# Designing an antibody against archaeal ribosomal protein S8

How does an antibody grip a surface where greasy and aromatic side chains lie among charges and exposed backbone? Covering the nonpolar parts releases water, but any polar group buried along the way needs a new partner. That is the problem at this site on the archaeal 30S ribosomal protein S8. The structures and binding effects described here all come from computation, and none has been measured.

Our target is: MLHDPLADAISAVRNAEKAGKRECTIGKNSKMIREVLARMQETGYIEKFEVADTARGGKIKVLLSGKINDCKVIVPRYFVKKDEYEQWEKQFLPASGVGILLVSTSKGLASHRDVRGKLGGALVAYVY

Our starting antibody Fv is: VH: QVQLVQSGAEVKKPGASVKVSCRASGYTYKKYAVSWVRQAPGQGLEWMGWIIFNSEPTDYSQKLQGRVTMTTDTSTNTVYMELRTLQSDDTAVYYCARDDLGGDDGDYYGGMDVWGQGTTVTVSS VL: DVVMTQSPLSLPVTLGQPASISCRSSQSLDDEFVQSYLNWFQQGPGQSPRRLIYKISNRDSGVPDRFSGSGSGTDFTLKISRVEAEDVGVYYCMQFYRNVVTFGGGTKVEIK

A model of the two together, with the target as the first chain:
């Protein structure tokens, strides 16, 4: 757990949402963390996030919308074929059409909704 | 205290099939995968495949593709591994091992964190 | 397919001394969006394997702090800072890449 900044970041978001907080701060600023937050913002699971540029690597402030029921990383990162997303939805998401799987593809990090039937990739996290 | 309890030892003739069960107890979450790993006498560990519980995506080792089938029974938290067309070099201890894919308890899971006791399969004429 | 090469194959150690086990993959397990997934297992005589380390360096609950894992790219190491009698057994590395699991060949640790 000490060596996975993405898992730490997603846990911070989940814990703050469960506590009913309006925001949380993520102490690590990485491209993967920013891409995950961007996809969550685009789908309405967070309101927004901002990077504070500091001499020590920066921090990320996340504004919460209260719309997250659960979010976690997926370990290991299972590879999913373009036509197999439904089985993985059943595994991680509570119902058809609810939530998103975040997928690392050859074209970048995407929601499974945007790549279903088009592009496979490695499962990174879920949100719902 | 998650336990994986496997079915008992089997003795088979070449050409037969074997079906080994692996039942989870003390585990109430539905989000896990099961890998099957075998170990021939005096040899190392050989991965056979994995199956995702509940939705049943699978992948099998290339060596065993076509001879192995893994299935689940969600009502009993049980996974089955069937190996067909047995030969003498299939004699091994067969283990199931769990990946916890995002249970409620923590942040890091997976990677065969819990192992069954093993099932000895002997193939002899 | 990724090939995992362990060394040494046999490691006789004096009680209380350090031990170091190497695992090398045939290709890098890292990229920008895919992280290395490498675990270490211990198998005592007549026992099922037991996970010691997951995701390179994370100790499982109940694993003594004399065990540590490190590495990146193609080179990974399990260290035992002071070998105890209960550490006898065979140690395996394991990787997961694109849905395929591969074990190293094993390193037998024994007390000399």
């Amino acid at each position: 757990m000490l060596h996975d900044p993405l898992a730490d970041a997603i846990s911070a978001v989940r814990n703050a949402e469960k506590a009913g907080k309006r925001e949380c701060t993520i102490g690590k600023n990485s491209k993967m963390i920013r891409e995950v937050l961007a996809r969550m913002q685009e789908t309405g699971y967070i309101e927004k996030f901002e990077v504070a540029d500091t001499a020590r690597g920066g921090k990320i402030k996340v504004l919460l919308s209260g719309k997250i029921n659960d979010c976690k990383v997926i370990v290991p990162r299972y590879f999913v074929k373009k036509d197999e997303y439904e089985q993985w939805e059943k595994q991680f998401l509570p119902a058809s059409g609810v939530g998103i799987l975040l997928v690392s593809t050859s074209k970048g990090l995407a929601s499974h909704r945007d790549v279903r039937g088009k592009l496979g990739g490695a499962l990174v996290a879920y949100v719902y | 205290q998650v336990q994986l309890v496997q079915s008992g030892a089997e003795v088979k003739k070449p050409g037969a099939s074997v079906k080994v069960s692996c039942r989870a107890s003390g585990y109430t979450y539905k989000k896990y995968a099961v890998s099957w790993v075998r170990q021939a006498p005096g040899q190392g560990l050989e991965w056979m495949g994995w199956i995702i519980f509940n939705s049943e995506p699978t992948d099998y080792s290339q060596k065993l593709q076509g001879r192995v089938t893994m299935t689940t029974d969600t009502s009993t938290n049980t996974v089955y591994m069937e190996l067909r067309t047995l030969q003498s070099d299939d004699t091994a201890v067969y283990y199931c091992a769990r990946d916890d894919l995002g249970g409620d308890d923590g942040d890091y899971y997976g990677g065969m964190d819990v192992w069954g006791q093993g099932t000895t399969v002997t193939v002899s004429s | 397919d990724v090939v995992m090469t362990q060394s040494p194959l046999s490691l006789p150690v004096t009680l209380g001394q350090p031990a170091s086990i190497s695992c090398r993959s045939s290709q890098s397990l890292d990229d920008e969006f895919v992280q290395s997934y490498l675990n270490w297992f211990q198998q005592g005589p007549g026992q099922s394997p037991r996970r010691l380390i997951y995701k390179i360096s994370n100790r499982d609950s109940g694993v003594p702090d004399r065990f540590s894992g490190s590495g990146s790219g193609t080179d990974f190491t399990l260290k035992i800072s002071r070998v105890e009698a209960e550490d006898v057994g065979v140690y395996y590395c394991m990787q997961f890449y694109r849905n395929v699991v591969t074990f190293g060949g094993g390193t037998k640790v024994e007390i000399k």

Numbering is sequential along each chain, with no antibody-specific scheme. Each candidate is built from and compared with the reference, the best design so far.

1. We begin with heavy-chain Ile52→Asp, in CDR-H2, where isoleucine rests against target Tyr78, Trp88 and Gln91. Predicted binding is greatly reduced, and we keep the starting design. No reliable complex emerges, but a carboxylate is probably costly to bury beside two aromatic rings.

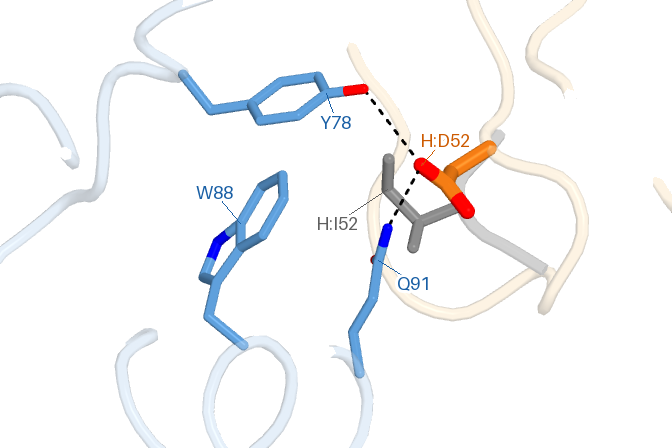
Heavy-chain Ile52→Asp beside target Tyr78, Trp88 and Gln91, with the old side chain gray, the new one orange and target residues blue. Only one of the repeated predictions is pictured each time, with dashes for its possible hydrogen bonds; the discussion ignores those that don't recur across predictions.

2. Next is light-chain Phe33→Trp, in CDR-L1. Phenylalanine contacts target Met32 and Ser104, and its backbone hydrogen-bonds to target Arg77. Predicted binding improves, making this the reference. Tryptophan retains those contacts and adds target Glu35, Leu109 and Val124, so its larger ring seems to cover the patch more fully.

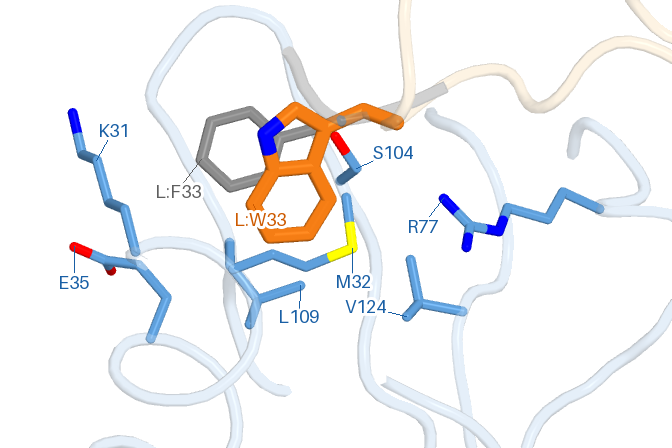
Light-chain Phe33→Trp among target Met32, Glu35, Arg77, Ser104, Leu109 and Val124.

3. Light-chain Trp33→Tyr replaces the indole spanning target Met32, Glu35, Ser104, Leu109 and Val124. The calculation disfavors it, so tryptophan stays. Tyrosine makes only the contacts phenylalanine made, suggesting that a hydroxyl cannot substitute for a second ring.

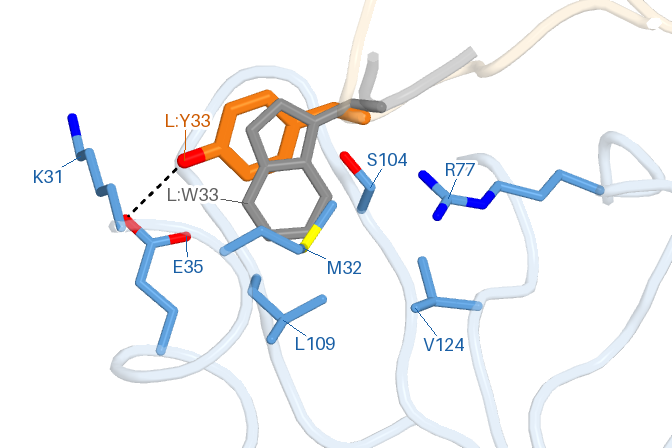
Light-chain Trp33→Tyr with target Met32, Glu35, Ser104, Leu109 and Val124.

4. This candidate pairs heavy-chain Gly103→Leu with light-chain Phe96→Ile. The CDR-H3 glycine's backbone hydrogen-bonds to target Lys72, while the CDR-L3 phenylalanine lies on target Pro76 and Tyr78. Predicted binding is weaker, and neither swap is kept. Neither new residue holds a steady contact, although light-chain Lys55 picks up target Leu2. Losing either the flexible glycine or the flat ring could be responsible.

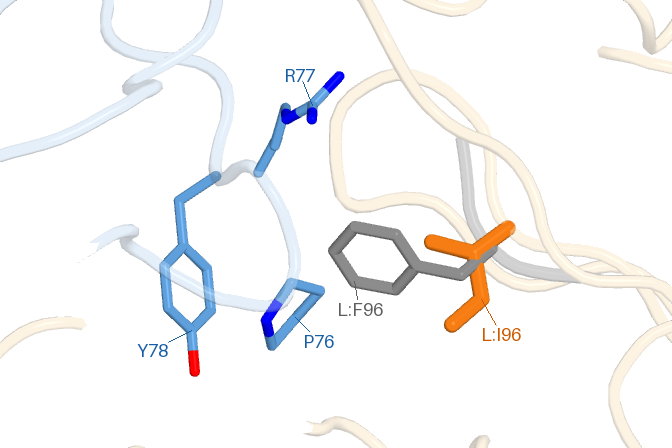
Light-chain Phe96→Ile near target Pro76, Arg77 and Tyr78.

5. Now take heavy-chain Leu101→Ile and Tyr108→Gly, both in CDR-H3. In the reference, leucine only grazes target Val75, Pro76 and Tyr78, and tyrosine leans on Val75. The result is a better predicted binder and our new reference. Isoleucine settles against target Tyr78, Gln91 and Phe92, while glycine makes no lasting contact. Light-chain Ser36 gains target Pro76 and a hydrogen bond to the Arg77 backbone, as light-chain Trp33 loses its bond to Arg77. Isoleucine's branching may fit better, or removing tyrosine may let the loops resettle.

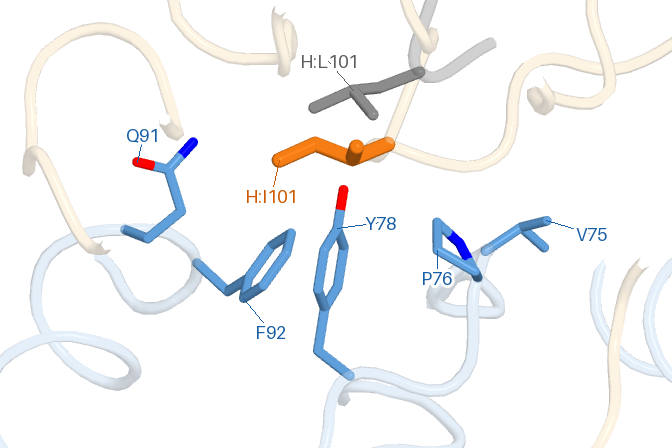
Heavy-chain Leu101→Ile with target Val75, Pro76, Tyr78, Gln91 and Phe92.

6. Consider light-chain Ser57→Lys with Phe96→Glu. The CDR-L2 serine hydrogen-bonds to the backbone of target Met1, and phenylalanine covers target Pro76 and Tyr78. The calculation strongly disfavors the pair, and the reference stands. There is no dependable structure to inspect. Putting a charge on that nonpolar patch is a plausible cause, though the lysine may contribute.

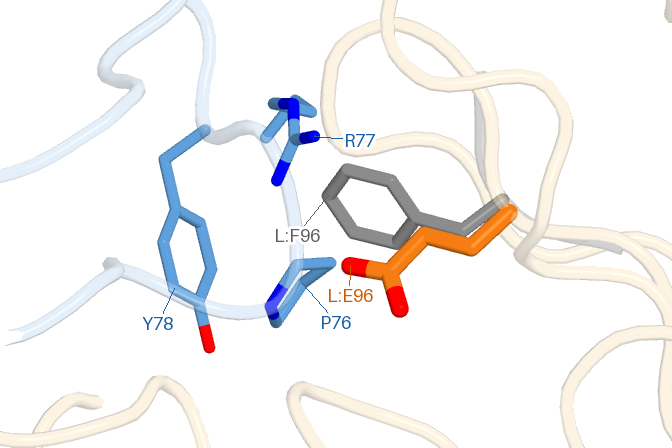
Light-chain Phe96→Glu, overlaid on the earlier design's pose, near target Pro76, Arg77 and Tyr78.

7. In CDR-L1 we have light-chain Val34→Trp and Ser36→Glu. Valine brushes target Arg77 and Ala122; serine touches target Pro76 and bonds to the Arg77 backbone. Predicted binding is reduced, so both are dropped. Neither replacement finds a stable partner, and heavy-chain Ile101 loses target Phe92, though light-chain Gln35 gains Arg77. Perhaps the loop cannot accommodate the extra bulk here.

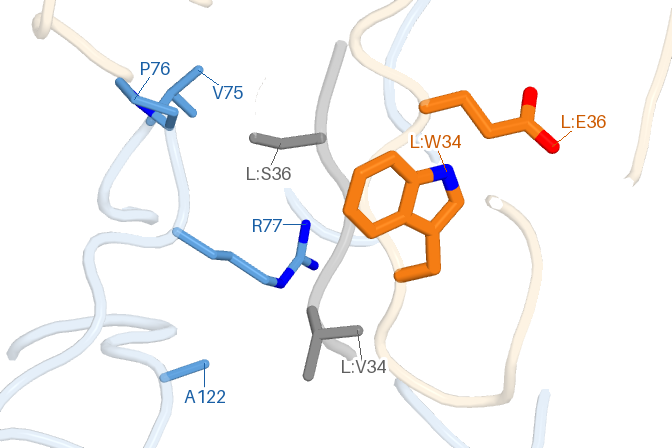
Light-chain Val34→Trp and Ser36→Glu beside target Val75, Pro76, Arg77 and Ala122.

8. We return to CDR-H2 with heavy-chain Ile52→Ala and Pro57→Gly. Isoleucine contacts target Tyr78, Trp88 and Gln91, and proline contacts target Gln87 and Trp88. This is a far poorer predicted binder, and we set it aside. Alanine keeps only Trp88, and glycine hardly reaches Gln87. New backbone hydrogen bonds elsewhere apparently cannot repay the lost packing and, perhaps, proline's stiffness.

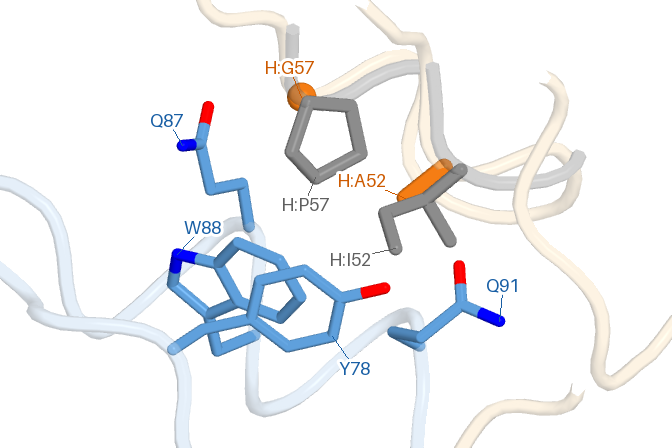
Heavy-chain Ile52→Ala and Pro57→Gly facing target Tyr78, Gln87, Trp88 and Gln91.

9. Heavy-chain Val34→Ile, in CDR-H1, comes with Asn54→Gly, in CDR-H2. Neither original residue steadily touches the target. Predicted binding is stronger, and both swaps enter the reference. Isoleucine remains out of contact and glycine just skims target Gln91. However, Gln91 gains a backbone hydrogen bond from heavy-chain Phe53 and packing from heavy-chain Pro57, while losing packing from heavy-chain Ser55. The benefit looks indirect, possibly from glycine easing the turn or isoleucine supporting the loops.

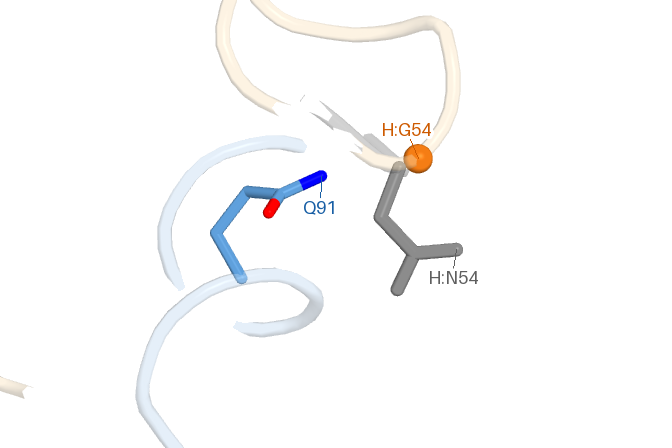
Heavy-chain Asn54→Gly next to target Gln91.

10. Light-chain Trp33→Tyr appears again on this newer reference, where tryptophan still covers target Met32, Glu35, Ser104, Leu109 and Val124. Predicted binding is weaker, so we retain tryptophan. This time tyrosine touches target Ser104 and Ala122 and hydrogen-bonds to the Ser106 backbone, while light-chain Ser36 loses its contacts. The new bond seems a poor trade for broad nonpolar coverage.

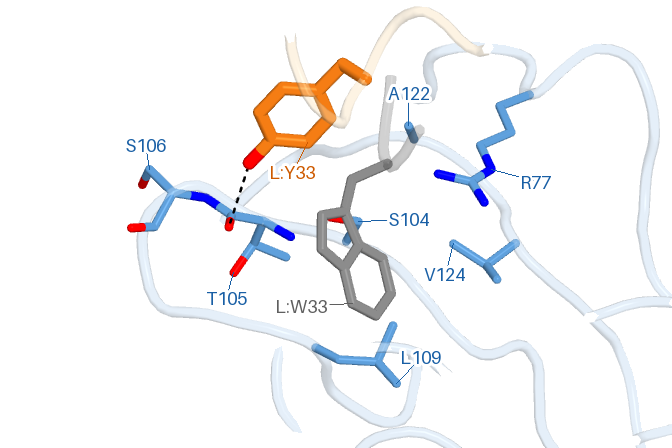
Light-chain Trp33→Tyr amid target Ser104, Ser106, Leu109, Ala122 and Val124.

11. Here heavy-chain Tyr109→Leu accompanies light-chain Trp33→Ser. The CDR-H3 tyrosine lies against target Asp4, and tryptophan occupies its patch around target Met32 and Val124. Predicted binding is sharply reduced, leaving the reference in place. Leucine has no steady contact, and serine offers only a backbone hydrogen bond to target Ser104. Given the tyrosine candidates, losing the indole probably matters, but its share is not isolated.

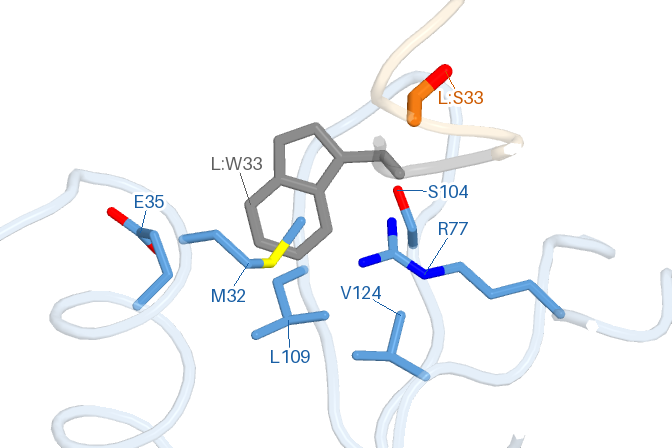
Light-chain Trp33→Ser with target Met32, Glu35, Ser104, Leu109 and Val124.

12. Heavy-chain Pro57→Asp changes a residue now nestled against target Gln87, Trp88 and Gln91. The swap is heavily disfavored by the calculation, and proline stays. With no trustworthy model of the complex, we can only infer that aspartate loosens the loop and brings an unwelcome charge to Trp88.

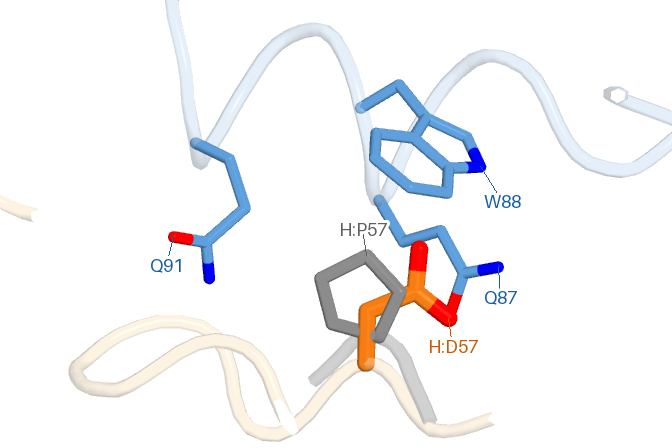
Heavy-chain Pro57→Asp, overlaid on the earlier design's pose, beside target Gln87, Trp88 and Gln91.

13. We turn to heavy-chain Gly54→Ala and Asp104→Tyr. Glycine lightly touches target Gln91, and the CDR-H3 aspartate's backbone bonds to target Lys72. This candidate is a poorer predicted binder and goes no further. Neither new residue stays in contact, and heavy-chain Phe53 and Pro57 lose their hold on Gln91. That fits a turn needing glycine, although the tyrosine could also be at fault.

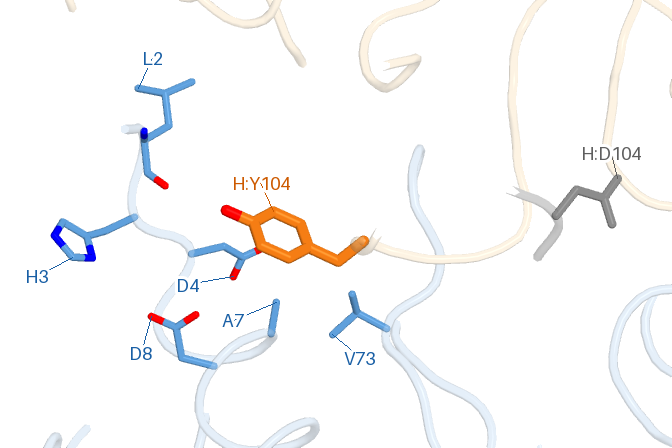
Heavy-chain Asp104→Tyr, with the old binder overlaid on the new pose, near target Leu2, His3, Asp4, Ala7, Asp8 and Val73.

14. Heavy-chain Asp100→Asn and Gly102→Ile both fall in CDR-H3. Aspartate is in marginal contact with target Val75, as glycine is with target Lys72 and Val73. The calculation favors this candidate, which becomes the reference. Asparagine still only brushes Val75, but isoleucine packs against target Lys72 and Phe92, and heavy-chain Gly103 pairs its backbone with that of Val73. Filling space beside Phe92 is a likely explanation, though removing a charge may help too.

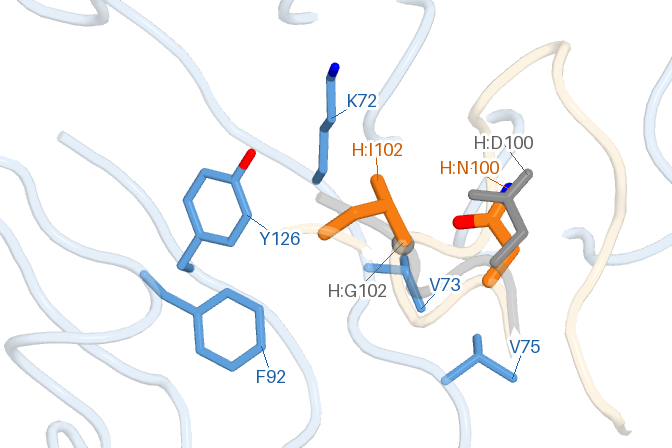
Heavy-chain Gly102→Ile and Asp100→Asn with target Lys72, Val73, Val75, Phe92 and Tyr126.

15. Heavy-chain Ser55→Ala is paired with light-chain Ser57→Gly. The heavy-chain serine touches target Lys90 and bonds to target Gln87 and Gln91 through both backbone and hydroxyl; the light-chain serine now has no steady partner. Predicted binding is essentially unchanged, so the reference remains. Alanine preserves the backbone bonds and packs against Lys90 and Gln91, while glycine stays out of contact. The hydroxyl therefore appears dispensable.

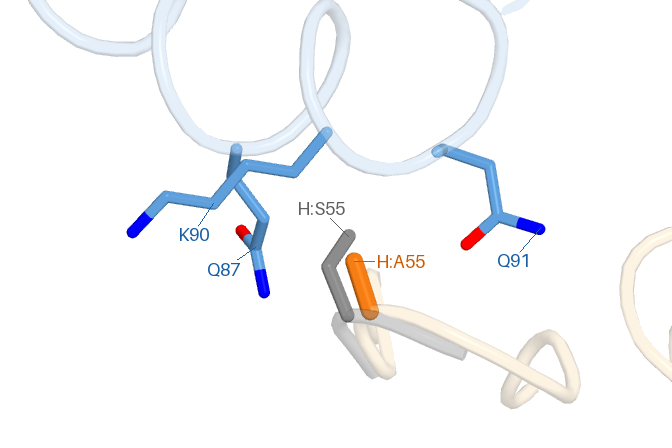
Heavy-chain Ser55→Ala alongside target Gln87, Lys90 and Gln91.

Candidate 14 is the best overall, a far better predicted binder than the start, with a confidently modelled interface. It carries light-chain Phe33→Trp and heavy-chain Val34→Ile, Asn54→Gly, Asp100→Asn, Leu101→Ile, Gly102→Ile and Tyr108→Gly.

Its sequence is: VH: QVQLVQSGAEVKKPGASVKVSCRASGYTYKKYAISWVRQAPGQGLEWMGWIIFGSEPTDYSQKLQGRVTMTTDTSTNTVYMELRTLQSDDTAVYYCARDNIIGDDGDGYGGMDVWGQGTTVTVSS VL: DVVMTQSPLSLPVTLGQPASISCRSSQSLDDEWVQSYLNWFQQGPGQSPRRLIYKISNRDSGVPDRFSGSGSGTDFTLKISRVEAEDVGVYYCMQFYRNVVTFGGGTKVEIK

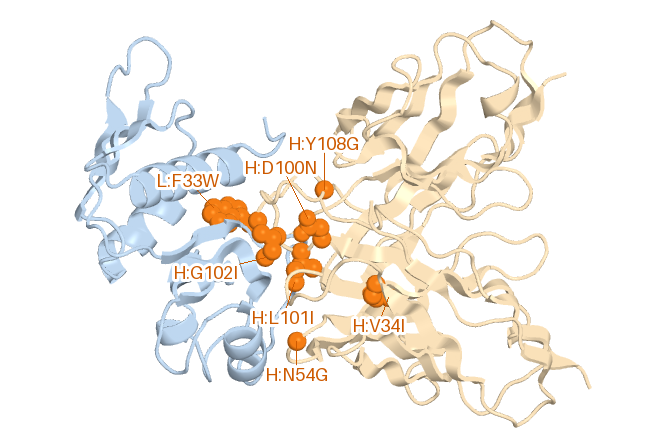
The final complex, with the target pale blue, the binder pale orange and side chains that differ from the start as orange spheres.

So what does this target want? The predictions favor nonpolar cover for its aromatic cluster: heavy-chain Trp50, Ile52 and Pro57 around target Tyr78 and Trp88, and heavy-chain Ile101 and Ile102 at target Phe92. They favor a broad ring at light-chain 33, where tryptophan outdoes phenylalanine and tyrosine. They also support keeping light-chain Phe96 over target Pro76 and Tyr78, though it was only ever swapped alongside another residue.

Around that core, the modelled hydrogen bonds often involve backbone, at target Val73, Val75, Arg77, Gln87 and Gln91. Small residues appear to suit heavy-chain 54 and 103 and light-chain 36. Charges find partners in salt bridges from heavy-chain Asp104 to target Arg14 and from light-chain Lys55 to target Asp4. The predictions argue against acids at heavy-chain 52 or 57, and probably at light-chain 96, and against shrinking the side chains that cover the nonpolar patches.